# Redesigning a nanobody against a Sneathia haloacid dehalogenase

The target, a haloacid dehalogenase from Sneathia or possibly one domain of it: MSIKLIAFDLDGTIFSNTVSEKVKLAFSELEKRKIKILPITGRSLHSTLDILDMAGIKNNKELSVLTTGALVQDLNTKDIKNKNFLKSLDFLKLKKYENSNIHISVYTTKFLYYTTLSEELLNDAYALKDPLRLITDTDFEGDICRINFMGKEEHLNEFKKLYVDELSKDYYVVSNIPTSLEILSKKSSKANGLKFVMDYYGFTKDEVLAIGDGNNDVSMFNVVTNSVAMGNASEYVKKHAKYITSSIENDGFYVILKELEII

The starting nanobody: EVQLVESGGGLVQPGGSLRLSCAASGYTLSDYDHGWYRQAPGKGREFVAAIVYGDQTVYADSVKGRFTISRDNSKNTVYLQMNSLRAEDTAVYYCAANPYEERDGAYWGQGTQVTVSS

The two are predicted to dock like this:
């Protein structure tokens, strides 16, 4: 097995409030072996860098797939290598779905814009470390990476039943938490971000290992020969992966790298 | 360097009151949104309250009417007044700050323990 790149999700894969000592050790061993790492995440630049710092990753980083494939960015130079943004016209179209129970937010490369100041919005802002701006017009600073519909779980479940199929005709639509529905460009996805990076380095599907736990990770499993689902993943996610490893609480990231003799 | 230091936690009987303080340094308080989060044993971190631009406040449903977030810019301090405390309020309480401007990311304190027990 000649793995040259480890593509991995952050939340639920290497990070849950902290990064374990065994996961830190795994990254150290990958660096020694000159195996490249690729964070593939729904998170923005700043929160991604903080988690990598917790993992002890200072020098063994280059590219990341951010905001679920809306962009591929160099973590050292900050250069954007690939981008799949929405436009202000998409906001205008999507705003029509907003109602008293479901509010819209706009995630740009600079700010988290909102119509309604709510618990759901604040939880996201603090978790992702995104500065907040009230929407006053359609003239957003930065580029639109994604647009979210947010609300209480019961209202969001009703919203999804009514609109997900319709929205999916024009957009990539994913829900990773019960209170939020993410809308991205059809060209976004973890799969497309990973494909871009593989082409950039010239790596084949056999030279890449992909590890994740969420519904939005399944797309990248289909891009590589060696896909790994975390033990804490749903049965849906597990059935799309070649391997299943231990849960995050039992250091599944470290376990699979040892089991496959990559480290 | 941005730092947040929580204080005011402790042991209190049900129905009692506590006032938590979050002393901020390394930034101007009015340039950031502020929040309180809590984490009980075996549970994830949950939102408690926030104070944002223009002193607008948001509260979790479980604390509305009992807790009040405020700030004093002259003391560079954020407060959480907790009244009518219940056993369910037992947790480590964390202060957080999130900038209005694109610069650094959000910052968190180390937390202060609140225990509500008879």
């Amino acid at each position: 097995m000649s793995i040259k790149l480890i593509a991995f999700d952050l939340d639920g894969t290497i990070f849950s409030n902290t990064v374990s000592e065994k996961v830190k050790l795994a990254f150290s061993e990958l660096e020694k072996r000159k195996i490249k790492i690729l964070p593939i995440t729904g998170r923005s630049l700043h929160s991604t860098l903080d988690i990598l710092d917790m993992a002890g990753i200072k020098n063994n980083k280059e590219l990341s797939v951010l905001t679920t494939g809306a962009l591929v960015q160099d973590l050292n130079t900050k250069d954007i290598k690939n981008k799949n943004f929405l436009k202000s016209l998409d906001f205008l179209k999507l705003k029509k779905y907003e109602n008293s129970n479901i509010h819209i937010s706009v995630y740009t490369t600079k700010f988290l814009y909102y119509t309604t100041l709510s618990e759901e919005l604040l939880n996201d802002a603090y978790a992702l470390k995104d500065p907040l701006r009230l929407i006053t017009d359609t003239d957003f600073e930065g580029d639109i990476c994604r647009i979210n519909f947010m609300g209480k779980e019961e209202h969001l479940n009703e919203f999804k039943k009514l609109y997900v199929d319709e929205l999916s005709k024009d957009y990539y639509v994913v829900s990773n938490i019960p209170t939020s529905l993410e809308i991205l460009s059809k060209k976004s996805s973890k799969a497309n971000g990973l494909k871009f990076v593989m082409d950039y380095y010239g790596f084949t599907k056999d030279e890449v290992l992909a590890i994740g736990d969420g519904n939005n990770d399944v797309s990248m499993f289909n891009v590589v020969t060696n896909s790994v689902a975390m033990g804490n993943a749903s049965e849906y996610v597990k059935k799309h992966a070649k391997y299943i490893t231990s849960s995050i609480e039992n250091d599944g990231f470290y376990v699979i790298l040892k089991e496959l003799e990559i480290i | 360097e941005v730092q947040l230091v929580e204080s005011g936690g402790g042991l209190v009987q049900p129905g009692g009151s506590l006032r938590l303080s979050c002393a901020a340094s390394g930034y101007t308080l009015s340039d950031y949104d502020h929040g309180w989060y809590r984490q009980a044993p075996g549970k994830g971190r949950e939102f408690v309250a926030a104070i944002v631009y223009g002193d607008q406040t948001v509260y979790a449903d479980s604390v509305k009417g009992r807790f009040t977030i405020s700030r004093d810019n002259s003391k560079n301090t954020v407060y959480l007044q907790m009244n009518s405390l219940r056993a369910e309020d037992t947790a480590v309480y964390y202060c957080a700050a999130n900038p209005y401007e694109e610069r650094d990311g959000a910052y968190w304190g180390q937390g202060t323990q609140v225990t509500v027990s008879s």

The site centred on a target helix bearing E119, L122 and Y126, flanked by L117 and S118 on one side and D130 through R133 on the other. The nanobody's F47, A50, V52 and V58 covered the patch around the two leucines. Its CDR1 backbone, Y37, A96 and N98 surrounded target Y126, while Y100 and E101 in CDR3 reached target R133. Numbering runs sequentially along each chain, not by an antibody scheme.

All structures and binding changes described here were computed, not observed in an experiment. Each round made replacements in the template, meaning the best design up to that point.

1. Predicted affinity following P99S, in CDR3, turned out much higher. Both proline and serine only grazed target P131, so the contact changes lay elsewhere. Binder D104 gained contact with target H46 and a hydrogen bond to the target's S47 backbone, though it also approached the like-charged target D50. Binder Y37 lost its bond to the backbone of target L122. Removing a rigid proline may have let the loop settle more favourably. The variant became the template.

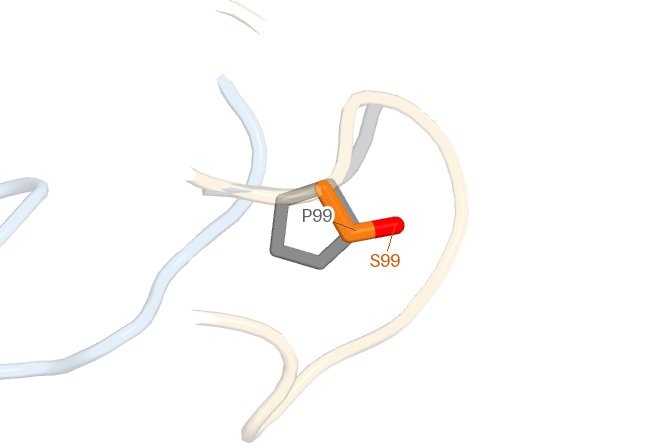
P99S, with the old side chain gray and the new one orange; target residues, blue in the close-ups, are too distant to appear here. The close-ups each come from a single predicted structure, whose polar contacts are dashed; the text counts only contacts that most of the models share.

2. With N98D and R103E in CDR3, the binder's affinity was predicted to fall sharply. N98 had rested against target Y126 and hydrogen-bonded to the backbone of target D130. R103 had lain against the target's T109, K110 and P131, with a hydrogen bond to the T109 backbone and a salt bridge to D130. The variant could not be placed reliably, so its contacts were unknown. Two new acids near target D130 may have been repelled, but their effects could not be separated. Neither was kept.

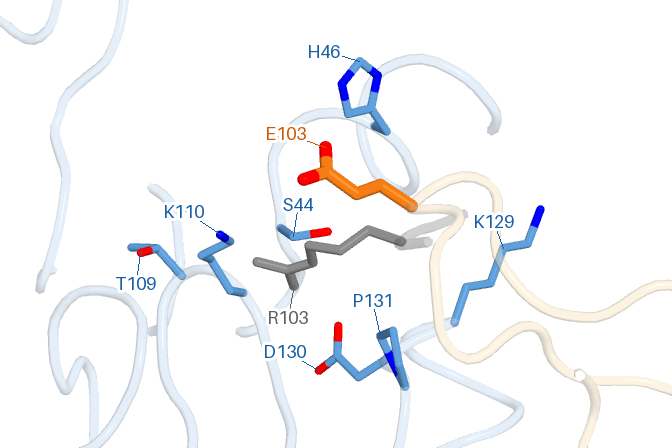
R103E, with the variant laid onto the template's pose, near target T109, K110, D130 and P131.

3. As far as predicted binding went, the CDR3 pair Y100L and R103H was detrimental. Leucine preserved the hydrogen bond from the binder's backbone to target R133 but lost the tyrosine's packing there. Histidine touched target H46 and P131 without arginine's salt bridge or hydrogen bond, and binder D104 lost its bonds to the backbone of target S47 and K129. Any of these losses could have contributed, and the template stood.

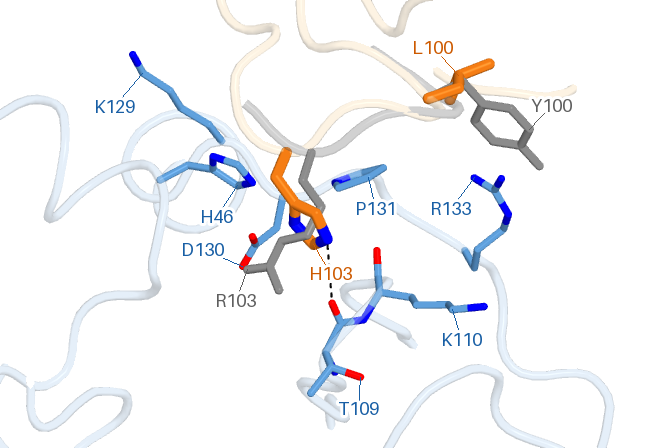
Y100L and R103H, with target H46, T109, D130, P131 and R133.

4. Modelled affinity after V58I, in CDR2, came out about the same. Valine had touched target L117, S118 and L122, whereas isoleucine met only the first two. Binder D104 also lost its bond to target S47. The patch apparently tolerated a slightly larger hydrophobic side chain without rewarding it, and valine stayed.

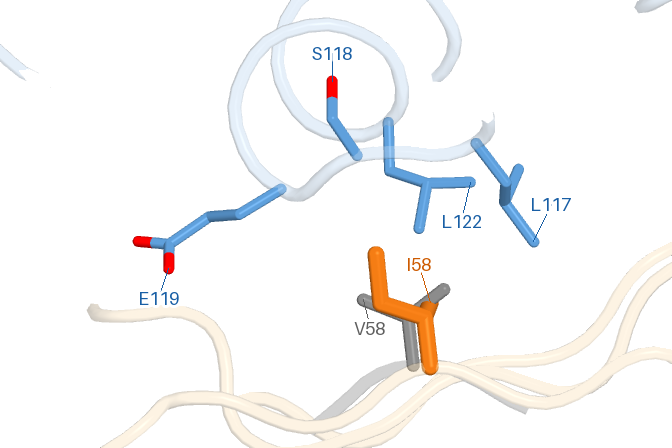
V58I beside target L117, S118, E119 and L122.

5. When the binder carried Q56F in CDR2 and D104W in CDR3, its computed affinity dropped steeply. Phenylalanine leaned on target L117, which glutamine had only skimmed. Aspartate had sat by target H46, S47 and K129, but tryptophan lay against target L122, A125, Y126 and L132, with a backbone bond to D130. The pose shifted: binder D33 and G35 lost their backbone bonds to target Y126, and binder Y37 lost a bond to target N123. The added bulk seemed to buy new contacts at the expense of established ones. Both replacements were dropped.

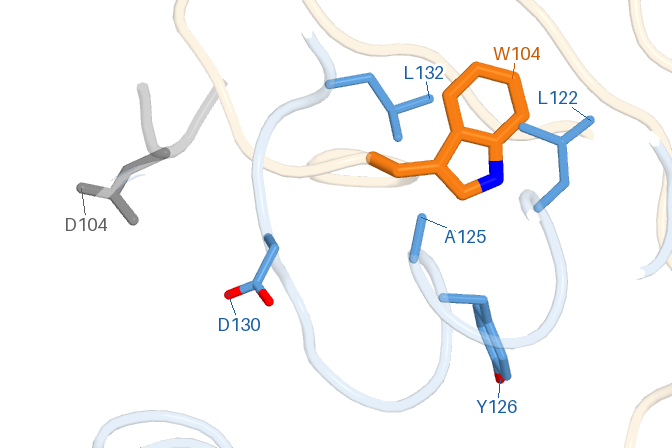
D104W, with the old binder laid onto the new pose, among target L122, A125, Y126, D130 and L132.

6. For binding the target, D104G was predicted to be beneficial. Glycine gave up aspartate's contacts with target H46 and S47 but kept the backbone-to-backbone hydrogen bond with target K129. It also removed a negative charge from beside target D50. That relief, perhaps helped by glycine's flexibility, plausibly outweighed the lost contacts. D104G joined P99S in the template.

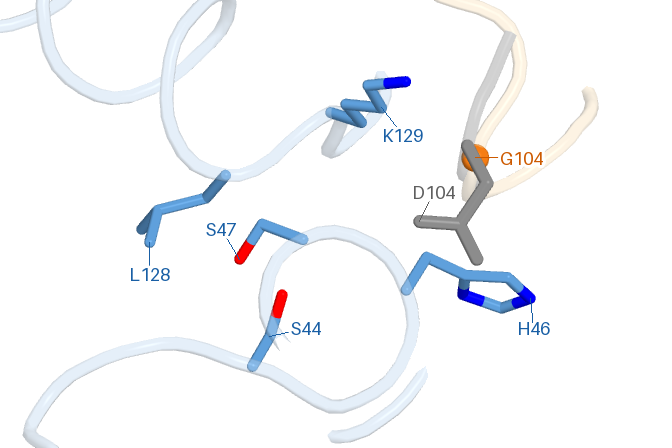
D104G with target S44, H46, S47, L128 and K129.

7. Computed affinity following G104T turned out far lower. Threonine made only glancing contact with target H46 and K129, and glycine's backbone bond to K129 disappeared. Binder D33 also lost its bond to target Y126, and binder R103 its packing against target T109. A branched side chain may have been a poor match for the local shape of the loop. Glycine remained.

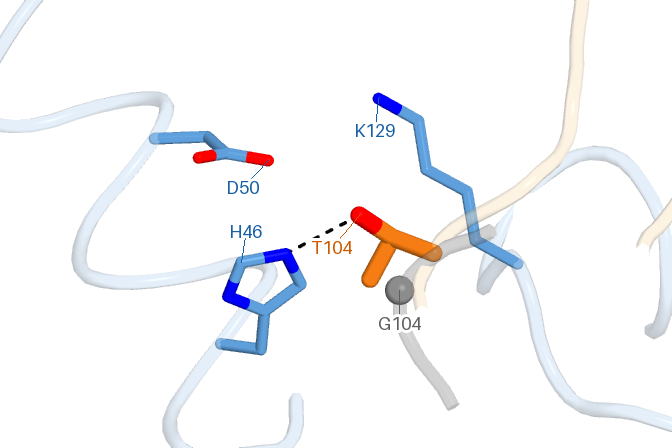
G104T near target H46, D50 and K129.

8. Given A96K in CDR3, the binder was expected to lose a great deal of affinity. Alanine had nestled against target Y126. Lysine instead formed a salt bridge with target E119 and a hydrogen bond with target N123, but in a different binding pose. The long, charged side chain probably could not fit where the methyl group had been, and it was not adopted.

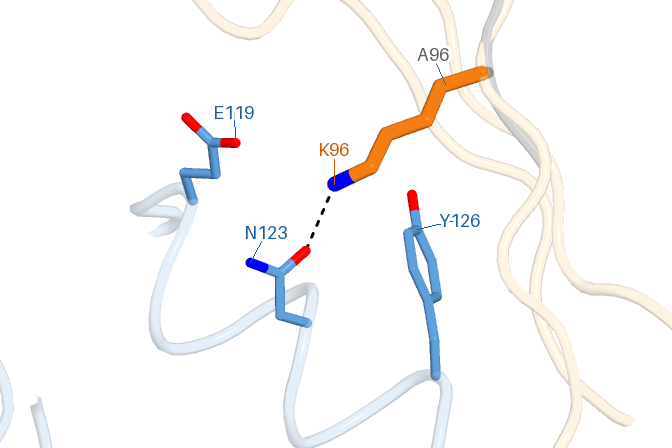
A96K, with the old binder laid onto the new pose, beside target E119, N123 and Y126.

9. In terms of modelled binding, Y100W was roughly neutral. Like tyrosine, tryptophan lay against target R133 and bonded to it through the binder's backbone, and it additionally reached target L132. Either aromatic ring appeared adequate here, and the template kept tyrosine.

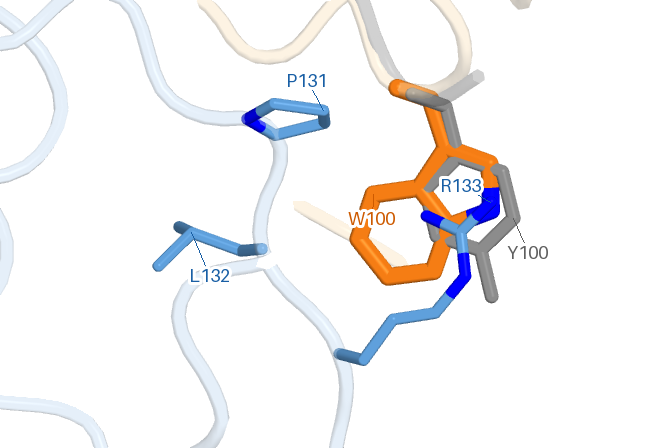
Y100W alongside target P131, L132 and R133.

10. After S99R, predicted affinity was much lower. Arginine, like serine, hardly reached target P131. Binder R103 lost its packing against target T109, while binder Y37 regained its bond to the backbone of target L122. These small changes did not explain so large a drop, although the results with proline and arginine suggested an influence on loop shape. Serine was retained.

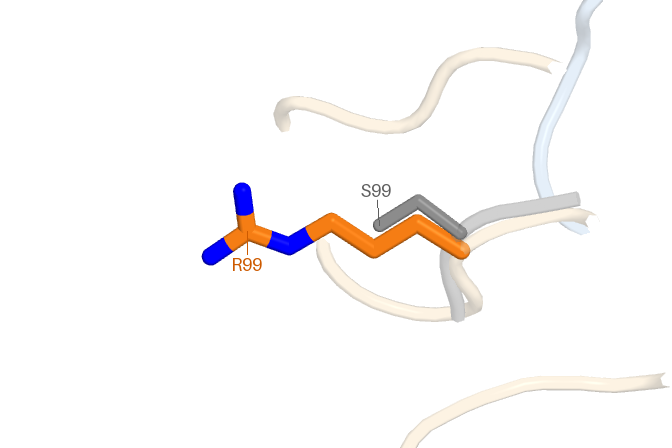
S99R, with no target residue near enough to be drawn.

11. With R103Y alone, the binder's affinity was predicted to fall. Tyrosine spread across target S44, H46, D130 and P131, but made neither the salt bridge to D130 nor the hydrogen bond to the target's T109 backbone. In this template, aromatic packing seemed unable to repay the loss of those polar contacts, so arginine stayed.

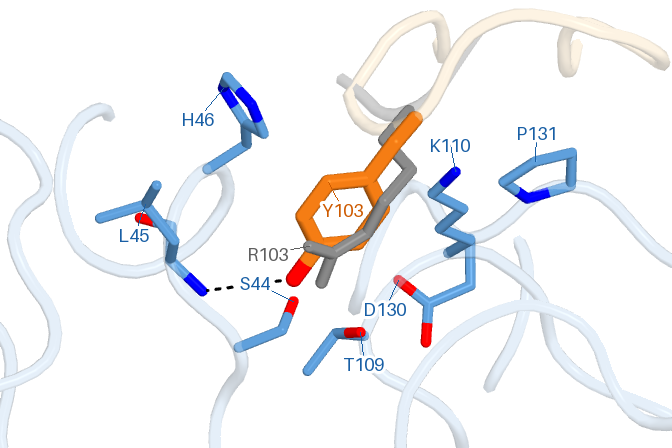
R103Y among target S44, H46, T109, K110, D130 and P131.

12. As for computed binding, Q56V was detrimental. Valine made fuller contact with target L117 than glutamine had. Binder Y37 and R103 gained hydrogen bonds to the target's L122 backbone and Y107, respectively, while binder D33 lost its backbone bond to target Y126. This mix of gains and losses offered no clear explanation, and the template was unchanged.

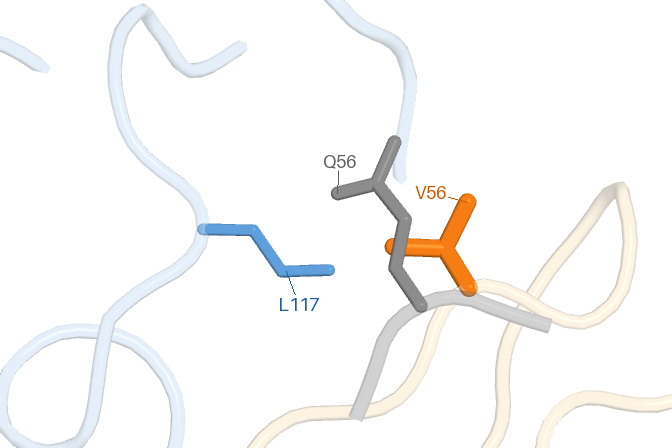
Q56V next to target L117.

13. Predicted affinity following A50L in CDR2 and R103S in CDR3 turned out far lower. Alanine had sat against target L122, and arginine had linked target T109 and D130. No dependable pose emerged for the variant. Leucine may have crowded the helix, and serine may have been too short to stand in for arginine, but neither was tested alone. The pair was discarded.

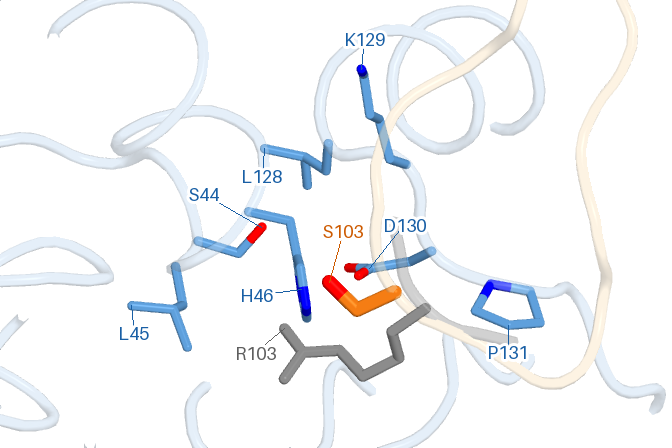
R103S, with the variant laid onto the template's pose, near target H46, K129, D130 and P131.

14. When the binder carried G104A, its modelled affinity fell sharply. Like threonine, alanine merely brushed target H46 and K129 and lacked the backbone bond to K129. Binder Y100 also lost its packing against target R133. Even a methyl group apparently disturbed the loop, although aspartate had managed to hold the K129 bond, perhaps aided by its own polar contact. Glycine stayed.

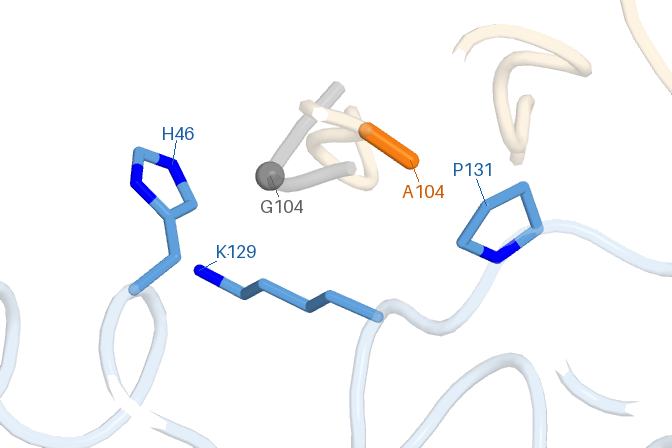
G104A with target H46, K129 and P131.

15. As far as predicted binding went, N98I together with R103P was beneficial. Isoleucine gave up asparagine's bond to the target's D130 backbone and lay against target A125 as well as Y126. Proline traded arginine's polar links for packing against target H46 and P131, and binder A96 gained a backbone bond to target Y126. Better hydrophobic cover of the helix and a stiffer loop may both have helped, but neither replacement could be credited alone. Both entered the template.

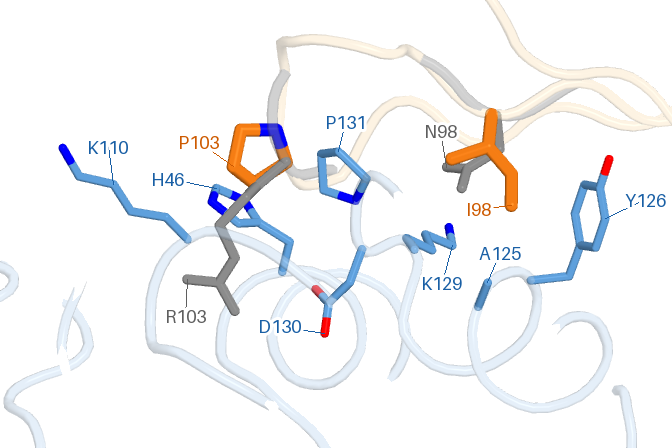
N98I and R103P, with target H46, A125, Y126, D130 and P131.

The best design overall combined N98I, P99S, R103P and D104G, and was predicted to bind far better than the starting nanobody.

Its sequence: EVQLVESGGGLVQPGGSLRLSCAASGYTLSDYDHGWYRQAPGKGREFVAAIVYGDQTVYADSVKGRFTISRDNSKNTVYLQMNSLRAEDTAVYYCAAISYEEPGGAYWGQGTQVTVSS

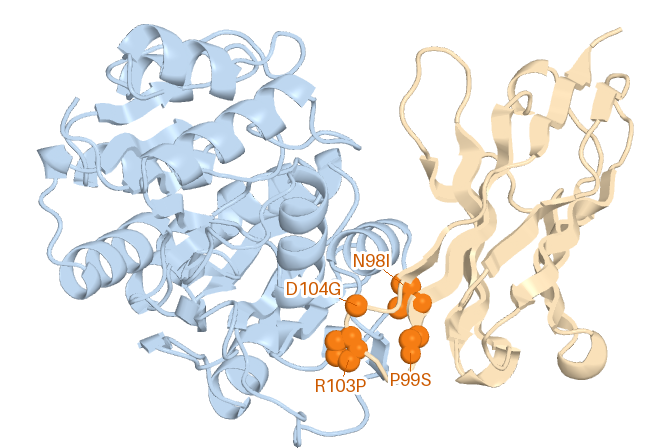
The final complex, with the target pale blue, the binder pale orange and the side chains that differ from the start as orange spheres.

For this target, the predictions favoured a binder that enclosed Y126. In the confidently modelled final interface, binder Y37, A96, I98 and W108 surrounded that ring, and the backbones of G35 and A96 hydrogen-bonded to the residue. Hydrophobic F47, A50, V52 and V58 covered the target's L117 to L122 stretch. An aromatic residue at binder position 100 lay along target R133, which also paired with binder E101, while binder D61 formed a salt bridge with target K152.

Within CDR3, the predictions preferred small alanine at 96, serine at 99 and glycine at 104, with its backbone bond to target K129 intact. Position 103 was served by arginine bridging to target D130 or, better, by proline accompanied by isoleucine at 98. They disfavoured lysine at 96, proline or arginine at 99, tyrosine at 103, alanine or threonine at 104, and valine at 56 in CDR2. Paired acids at 98 and 103 and paired aromatics at 56 and 104 also fared poorly. New contacts did not raise predicted affinity when they came with a displaced pose.